# Editing a nanobody against a stress-response A/B barrel protein

The target is a stress-response A/B barrel domain-containing protein from Desulfovibrionaceae.

Target sequence, possibly a single domain: MLKHIVWWTLKDEAEGATGAENGRKMLEMLRGLEGRIPSLRSIDVSMEFLGSTTEPCQIILLSTHDDAEGLKAYAEHPEHMKCVEFIKKIVASRKAIDFIV

Starting nanobody, numbered sequentially along the chain: QVQLVESVGGLVQPGDSLRLSCAASGPSFGAYAFAWFRQVPGKEREFVSHIDWLDKTYYADSVEGRFTISRDSAKRTVYLQMNTLAPEDTAAYYCAADLFGSYDYSNPEQYASWGQGTLVTVSS

Every structure and binding outcome here comes from computation, not experiment.

## The CDR1 and CDR3 loops

Q: Step 1 is A112E, at a binder CDR3 position with no steady target contact. Is it correct to expect this variant to outperform its parent, the starting nanobody?

A: No, it is predicted to bind far worse. The variant cannot be placed reliably on the target, and the contacts do not explain why. The parent stays.

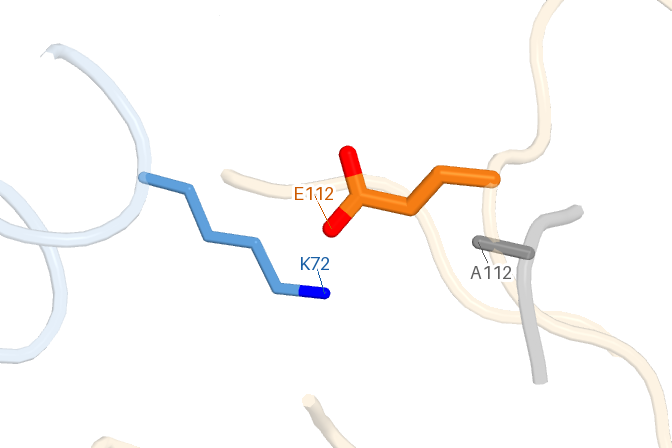
A112E near target K72, with the old side chain gray, the new one orange and the target's residue blue. The close-ups each come from a single predicted structure, whose polar contacts are dashed; the text goes by what most predictions agree on, which may be fewer bonds.

Q: Step 2 is A31V in CDR1, where the alanine rests against target M81. Is this bad news for binding?

A: No, good news: predicted binding rises. Valine keeps M81 and also reaches target V84, probably covering this hydrophobic patch more fully. Elsewhere, binder S28 gains a hydrogen bond to target E76, and binder W53 meets target I87. This becomes the parent.

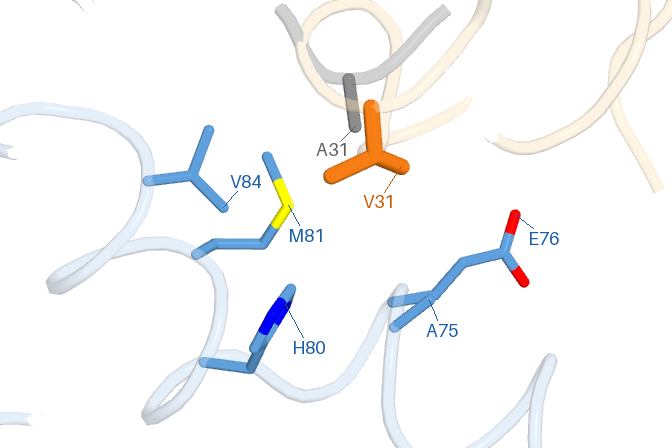
A31V among target A75, E76, H80, M81 and V84.

Q: Step 3 applies A112E to the new parent, whose A112 also lacks a steady partner. Which way does binding move?

A: Sharply downward, in the prediction. Again no dependable pose emerges, so V31 does not make this glutamate tolerable. The edit is dropped.

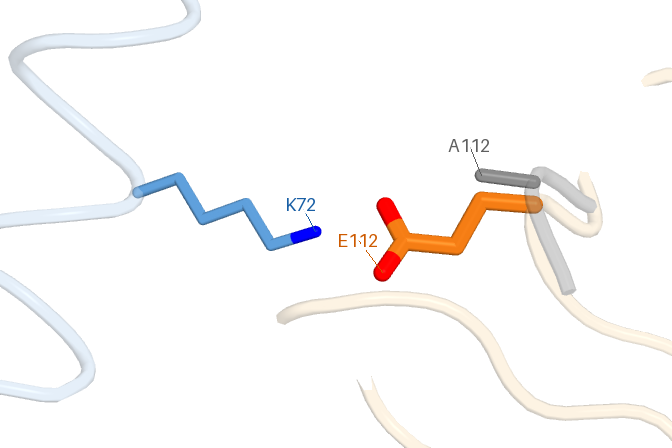
A112E beside target K72.

Q: Step 4 is F100L in CDR3, replacing a ring that lies against target A75 and R94. Will the target be bound less tightly?

A: Yes, less tightly, as modelled. Leucine keeps R94 but loses A75, which suggests that it cannot span the site as the broader ring does. F100 stays.

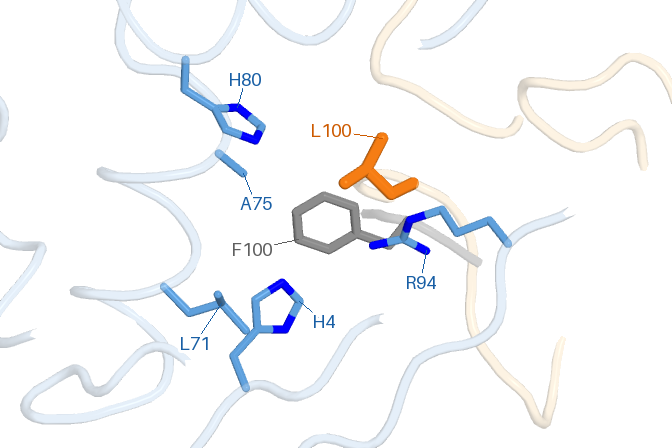
F100L with target H4, L71, A75, H80 and R94.

## Around target K88 and E76

Q: Step 5 is G30D in CDR1, where the glycine makes a backbone hydrogen bond to target K88. Does the edit reduce affinity?

A: No, predicted affinity increases. Aspartate preserves that bond, lies against K88 and forms a salt bridge with it. Pairing a negative side chain with the positive lysine is the likely benefit, although the bond to target E76 that binder S28 gained in step 2 is lost. D30 joins V31 in the parent.

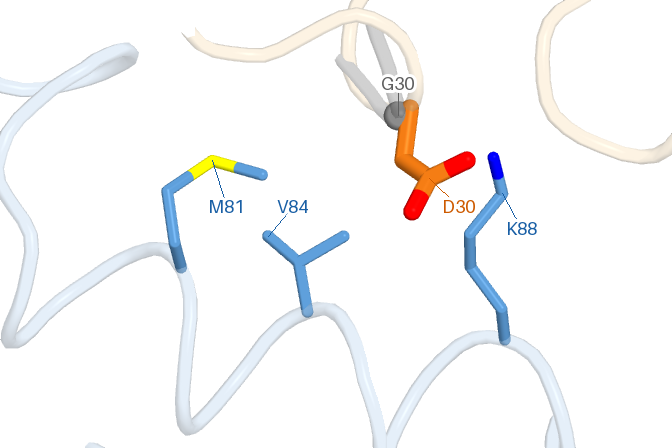
G30D with target M81, V84 and K88.

Q: Step 6 is Y32F, at a CDR1 tyrosine hydrogen-bonded to target E76. Is it correct to say the variant outperforms the parent?

A: No, its computed binding is far weaker. Lacking the hydroxyl, phenylalanine only grazes E76, and binder S28 also loses touch with target M81. The glutamate apparently needs a hydrogen-bond donor here. Y32 stays.

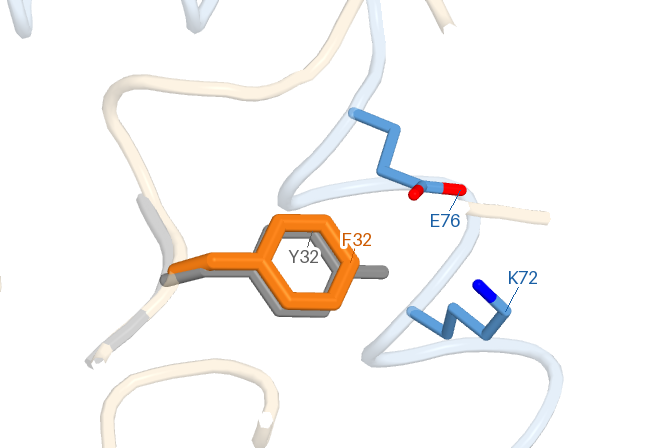
Y32F with target K72 and E76.

## Along the target's helices and neighbouring strand

Q: Step 7 combines L54F in CDR2 with F100Y in CDR3. The leucine touches target K88, V91 and S93, and the phenylalanine touches target A75 and R94. Is the pair bad news?

A: Yes, predicted binding suffers. Binder F54 trades S93 for target I87 and R94, binder Y100 keeps only A75, and binder S28 leaves target M81. The enlarged side chains may compete for room near R94, but neither edit is tested alone. Both are dropped.

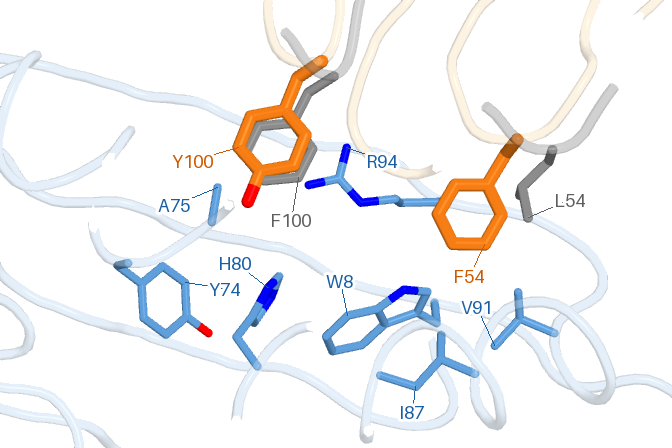
L54F and F100Y with target residues including A75, I87, V91 and R94.

Q: Step 8 pairs V31T with L99F. Binder V31 sits on target M81 and V84, while L99 in CDR3 meets target K72 and A75. In which direction does binding change?

A: Downward: modelled binding deteriorates greatly, with no trustworthy pose to inspect. Threonine may be too polar for its patch, or phenylalanine too bulky for its site, but the effects cannot be separated. The parent is unchanged.

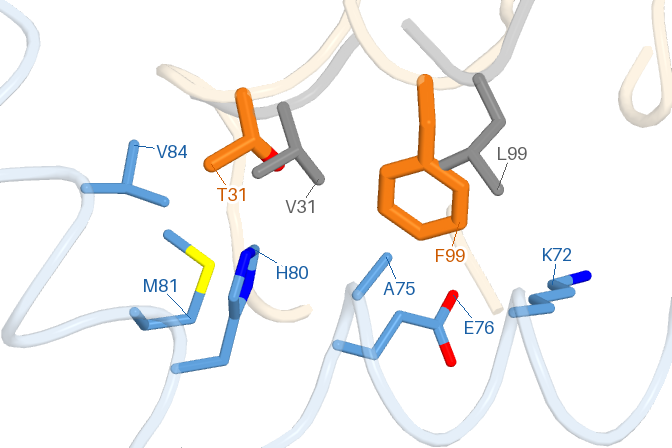
V31T and L99F with target residues including K72, A75, M81 and V84.

Q: Step 9 is S28N in CDR1. The serine touches target E76 and M81 and hydrogen-bonds to the E76 backbone. Will the target be held less tightly?

A: Yes, much less tightly, by prediction. Asparagine still touches both residues but loses the hydrogen bond. Its longer side chain probably cannot place a donor where the serine hydroxyl sits. S28 stays.

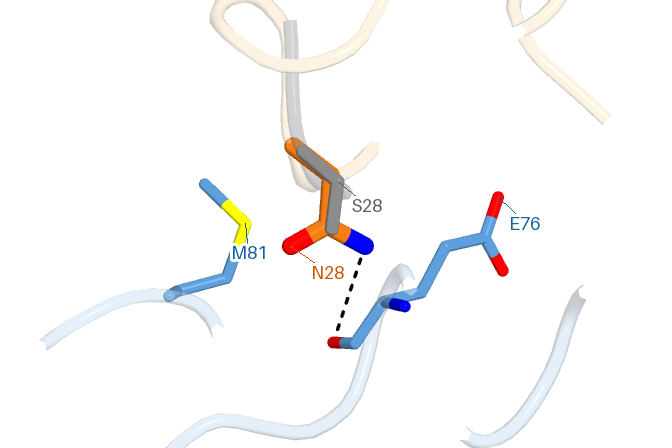
S28N beside target E76 and M81.

Q: Step 10 is L99V, shortening the binder side chain that meets target K72 and A75. Does this reduce affinity?

A: Yes, computed affinity decreases. Valine retains K72 but loses A75, so hydrophobic character seems insufficient without leucine's reach. L99 stays.

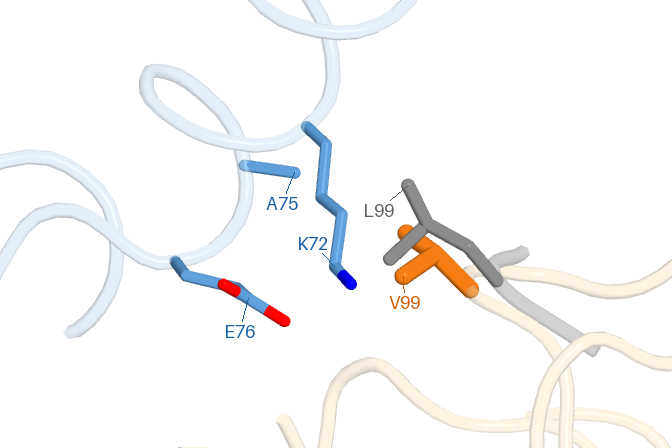
L99V with target K72, A75 and E76.

Q: Step 11 combines S28T and Y32P. Both old residues hydrogen-bond to target E76, and the serine also touches target M81. Is it correct to expect better binding than the parent's?

A: No, the variant is predicted to underperform badly, and its placement is uncertain. Proline removes the tyrosine hydroxyl that matters in step 6 and may distort CDR1, though threonine could also contribute. Neither edit is kept.

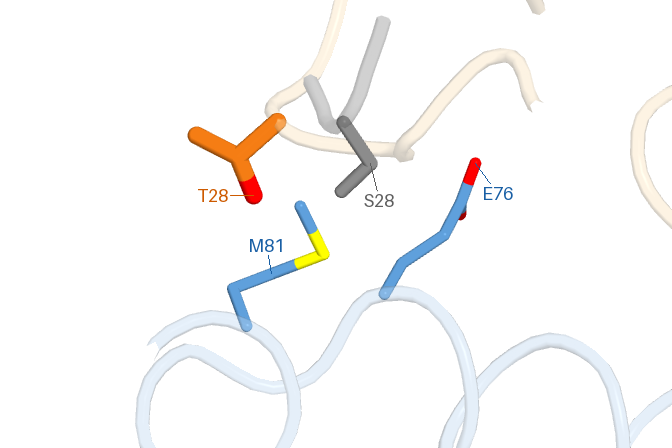
S28T near target E76 and M81, with the variant laid onto the parent's pose.

Q: Step 12 pairs D30G with Q110K. Binder D30 forms the salt bridge to target K88, while Q110 in CDR3 has no lasting target contact. Is this bad news for binding?

A: Yes, modelled binding weakens. Glycine keeps only the backbone hydrogen bond to K88, and binder K110 finds no steady partner. Given step 5, the lost salt bridge is the likely cause, although an effect of Q110K cannot be excluded. The parent stays.

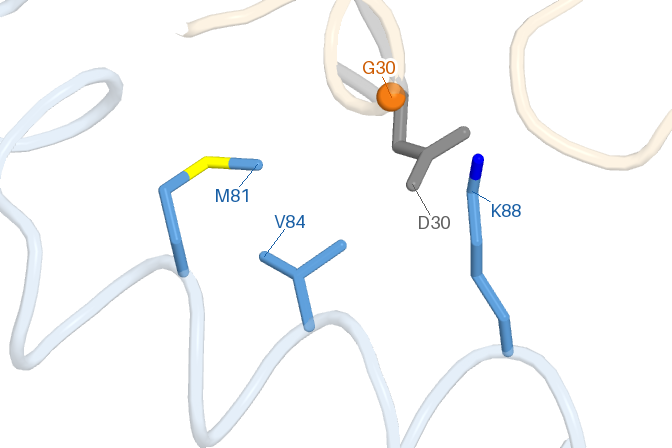
D30G with target M81, V84 and K88.

Q: Step 13 combines V31D and L99F, replacing the valine on target M81 and V84 and the leucine on target K72 and A75. Which way does binding go?

A: Steeply downward, as computed, and no reliable pose is found. Burying a charge against hydrophobic residues is probably costly. However, this variant shares L99F with step 8, so the phenylalanine could account for both losses. Both edits are dropped.

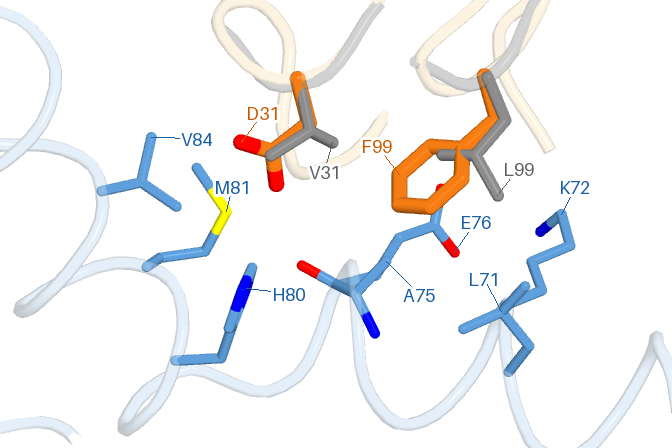
V31D and L99F laid onto the parent's pose, with target residues including K72, A75, M81 and V84.

## CDR2 and CDR3, from target R94 to K72

Q: Step 14 pairs W53L in CDR2 with S102G in CDR3. The tryptophan lies against target V84, K88 and R94 and makes a backbone hydrogen bond to K88, while the serine has no steady contact. Will the target be bound less tightly?

A: No, it is predicted to be bound far more tightly. Binder L53 touches only R94, binder G102 has no steady partner, and binder F100 gains target H4. Target K88 loses its backbone bond with binder D30 and its contact with binder L54, but is also no longer close to the positive binder R71.

A smaller residue at 53 or a more flexible CDR3 may let the nanobody settle with less charge repulsion. Neither edit can take the credit alone, and both enter the parent.

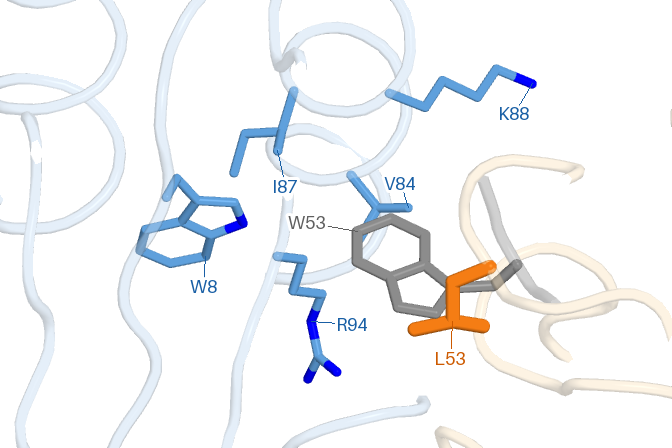
W53L with target W8, V84, I87, K88 and R94.

Q: Step 15 combines L53P and F100W. The leucine touches target R94, and the phenylalanine now nestles against target H4, L71 and A75. Does the pair reduce affinity?

A: Yes, predicted affinity falls greatly, and the complex is too uncertain to assign contacts. Proline may bend CDR2 unfavorably, or tryptophan may overfill the phenylalanine's site. Neither is carried forward.

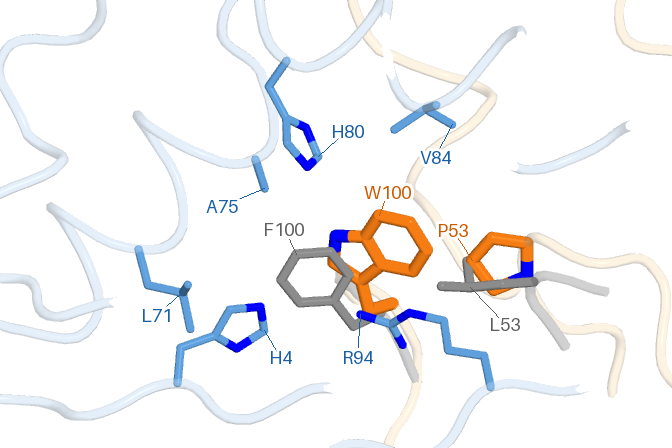
F100W and L53P with target residues including H4, L71, A75 and R94.

Q: Step 16 is L99D, at the binder leucine resting on target K72 and A75. Is it correct to say this variant outperforms the parent?

A: No, it is expected to bind far worse, and no convincing pose emerges. Although K72 is positive, this result and step 10 suggest that the site favors a nonpolar side chain long enough to reach A75. L99 stays.

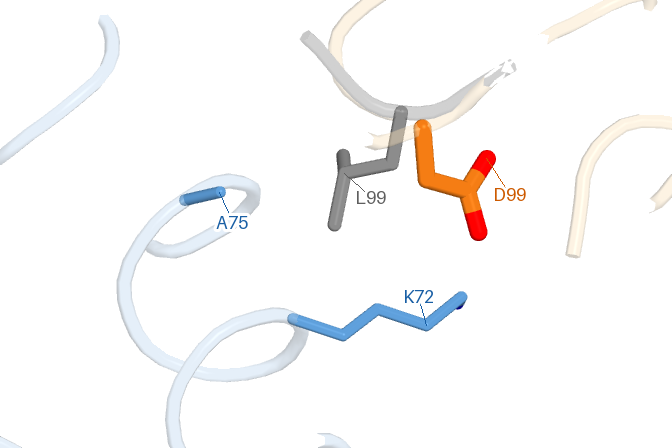
L99D near target K72 and A75, with the variant laid onto the parent's pose.

## The whole interface

The best design comes from step 14 and carries G30D, A31V, W53L and S102G. Its interface is modelled with confidence, and its predicted binding is far better than the starting nanobody's.

Final sequence: QVQLVESVGGLVQPGDSLRLSCAASGPSFDVYAFAWFRQVPGKEREFVSHIDLLDKTYYADSVEGRFTISRDSAKRTVYLQMNTLAPEDTAAYYCAADLFGGYDYSNPEQYASWGQGTLVTVSS

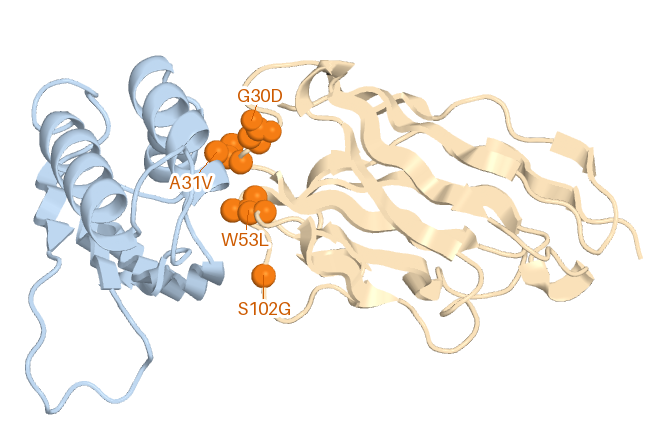
The final complex, with the target pale blue, the binder pale orange and the side chains that differ from the start as orange spheres.

In the binder's CDR1, the predictions favor a small serine at 28 beside target E76 and M81, and an acidic residue at 30 to pair with target K88. They also favor a compact hydrophobic valine at 31 over target M81 and V84, and a tyrosine at 32 to hydrogen-bond with E76.

In CDR2 and CDR3, they favor nonpolar side chains of suitable size. Binder L53, favored together with G102, meets target R94, and binder L54 covers target V91, S93 and R94. Binder L99 spans target K72 and A75, while binder F100 fits against target H4, L71 and A75.

The predictions argue against asparagine at binder position 28, losing the hydroxyl at 32, a shorter or acidic residue at 99, leucine at 100 and glutamate at 112. Polar residues at 31, prolines at 32 or 53, and larger aromatics at 54, 99 or 100 also look unfavorable, although that evidence comes only from paired edits.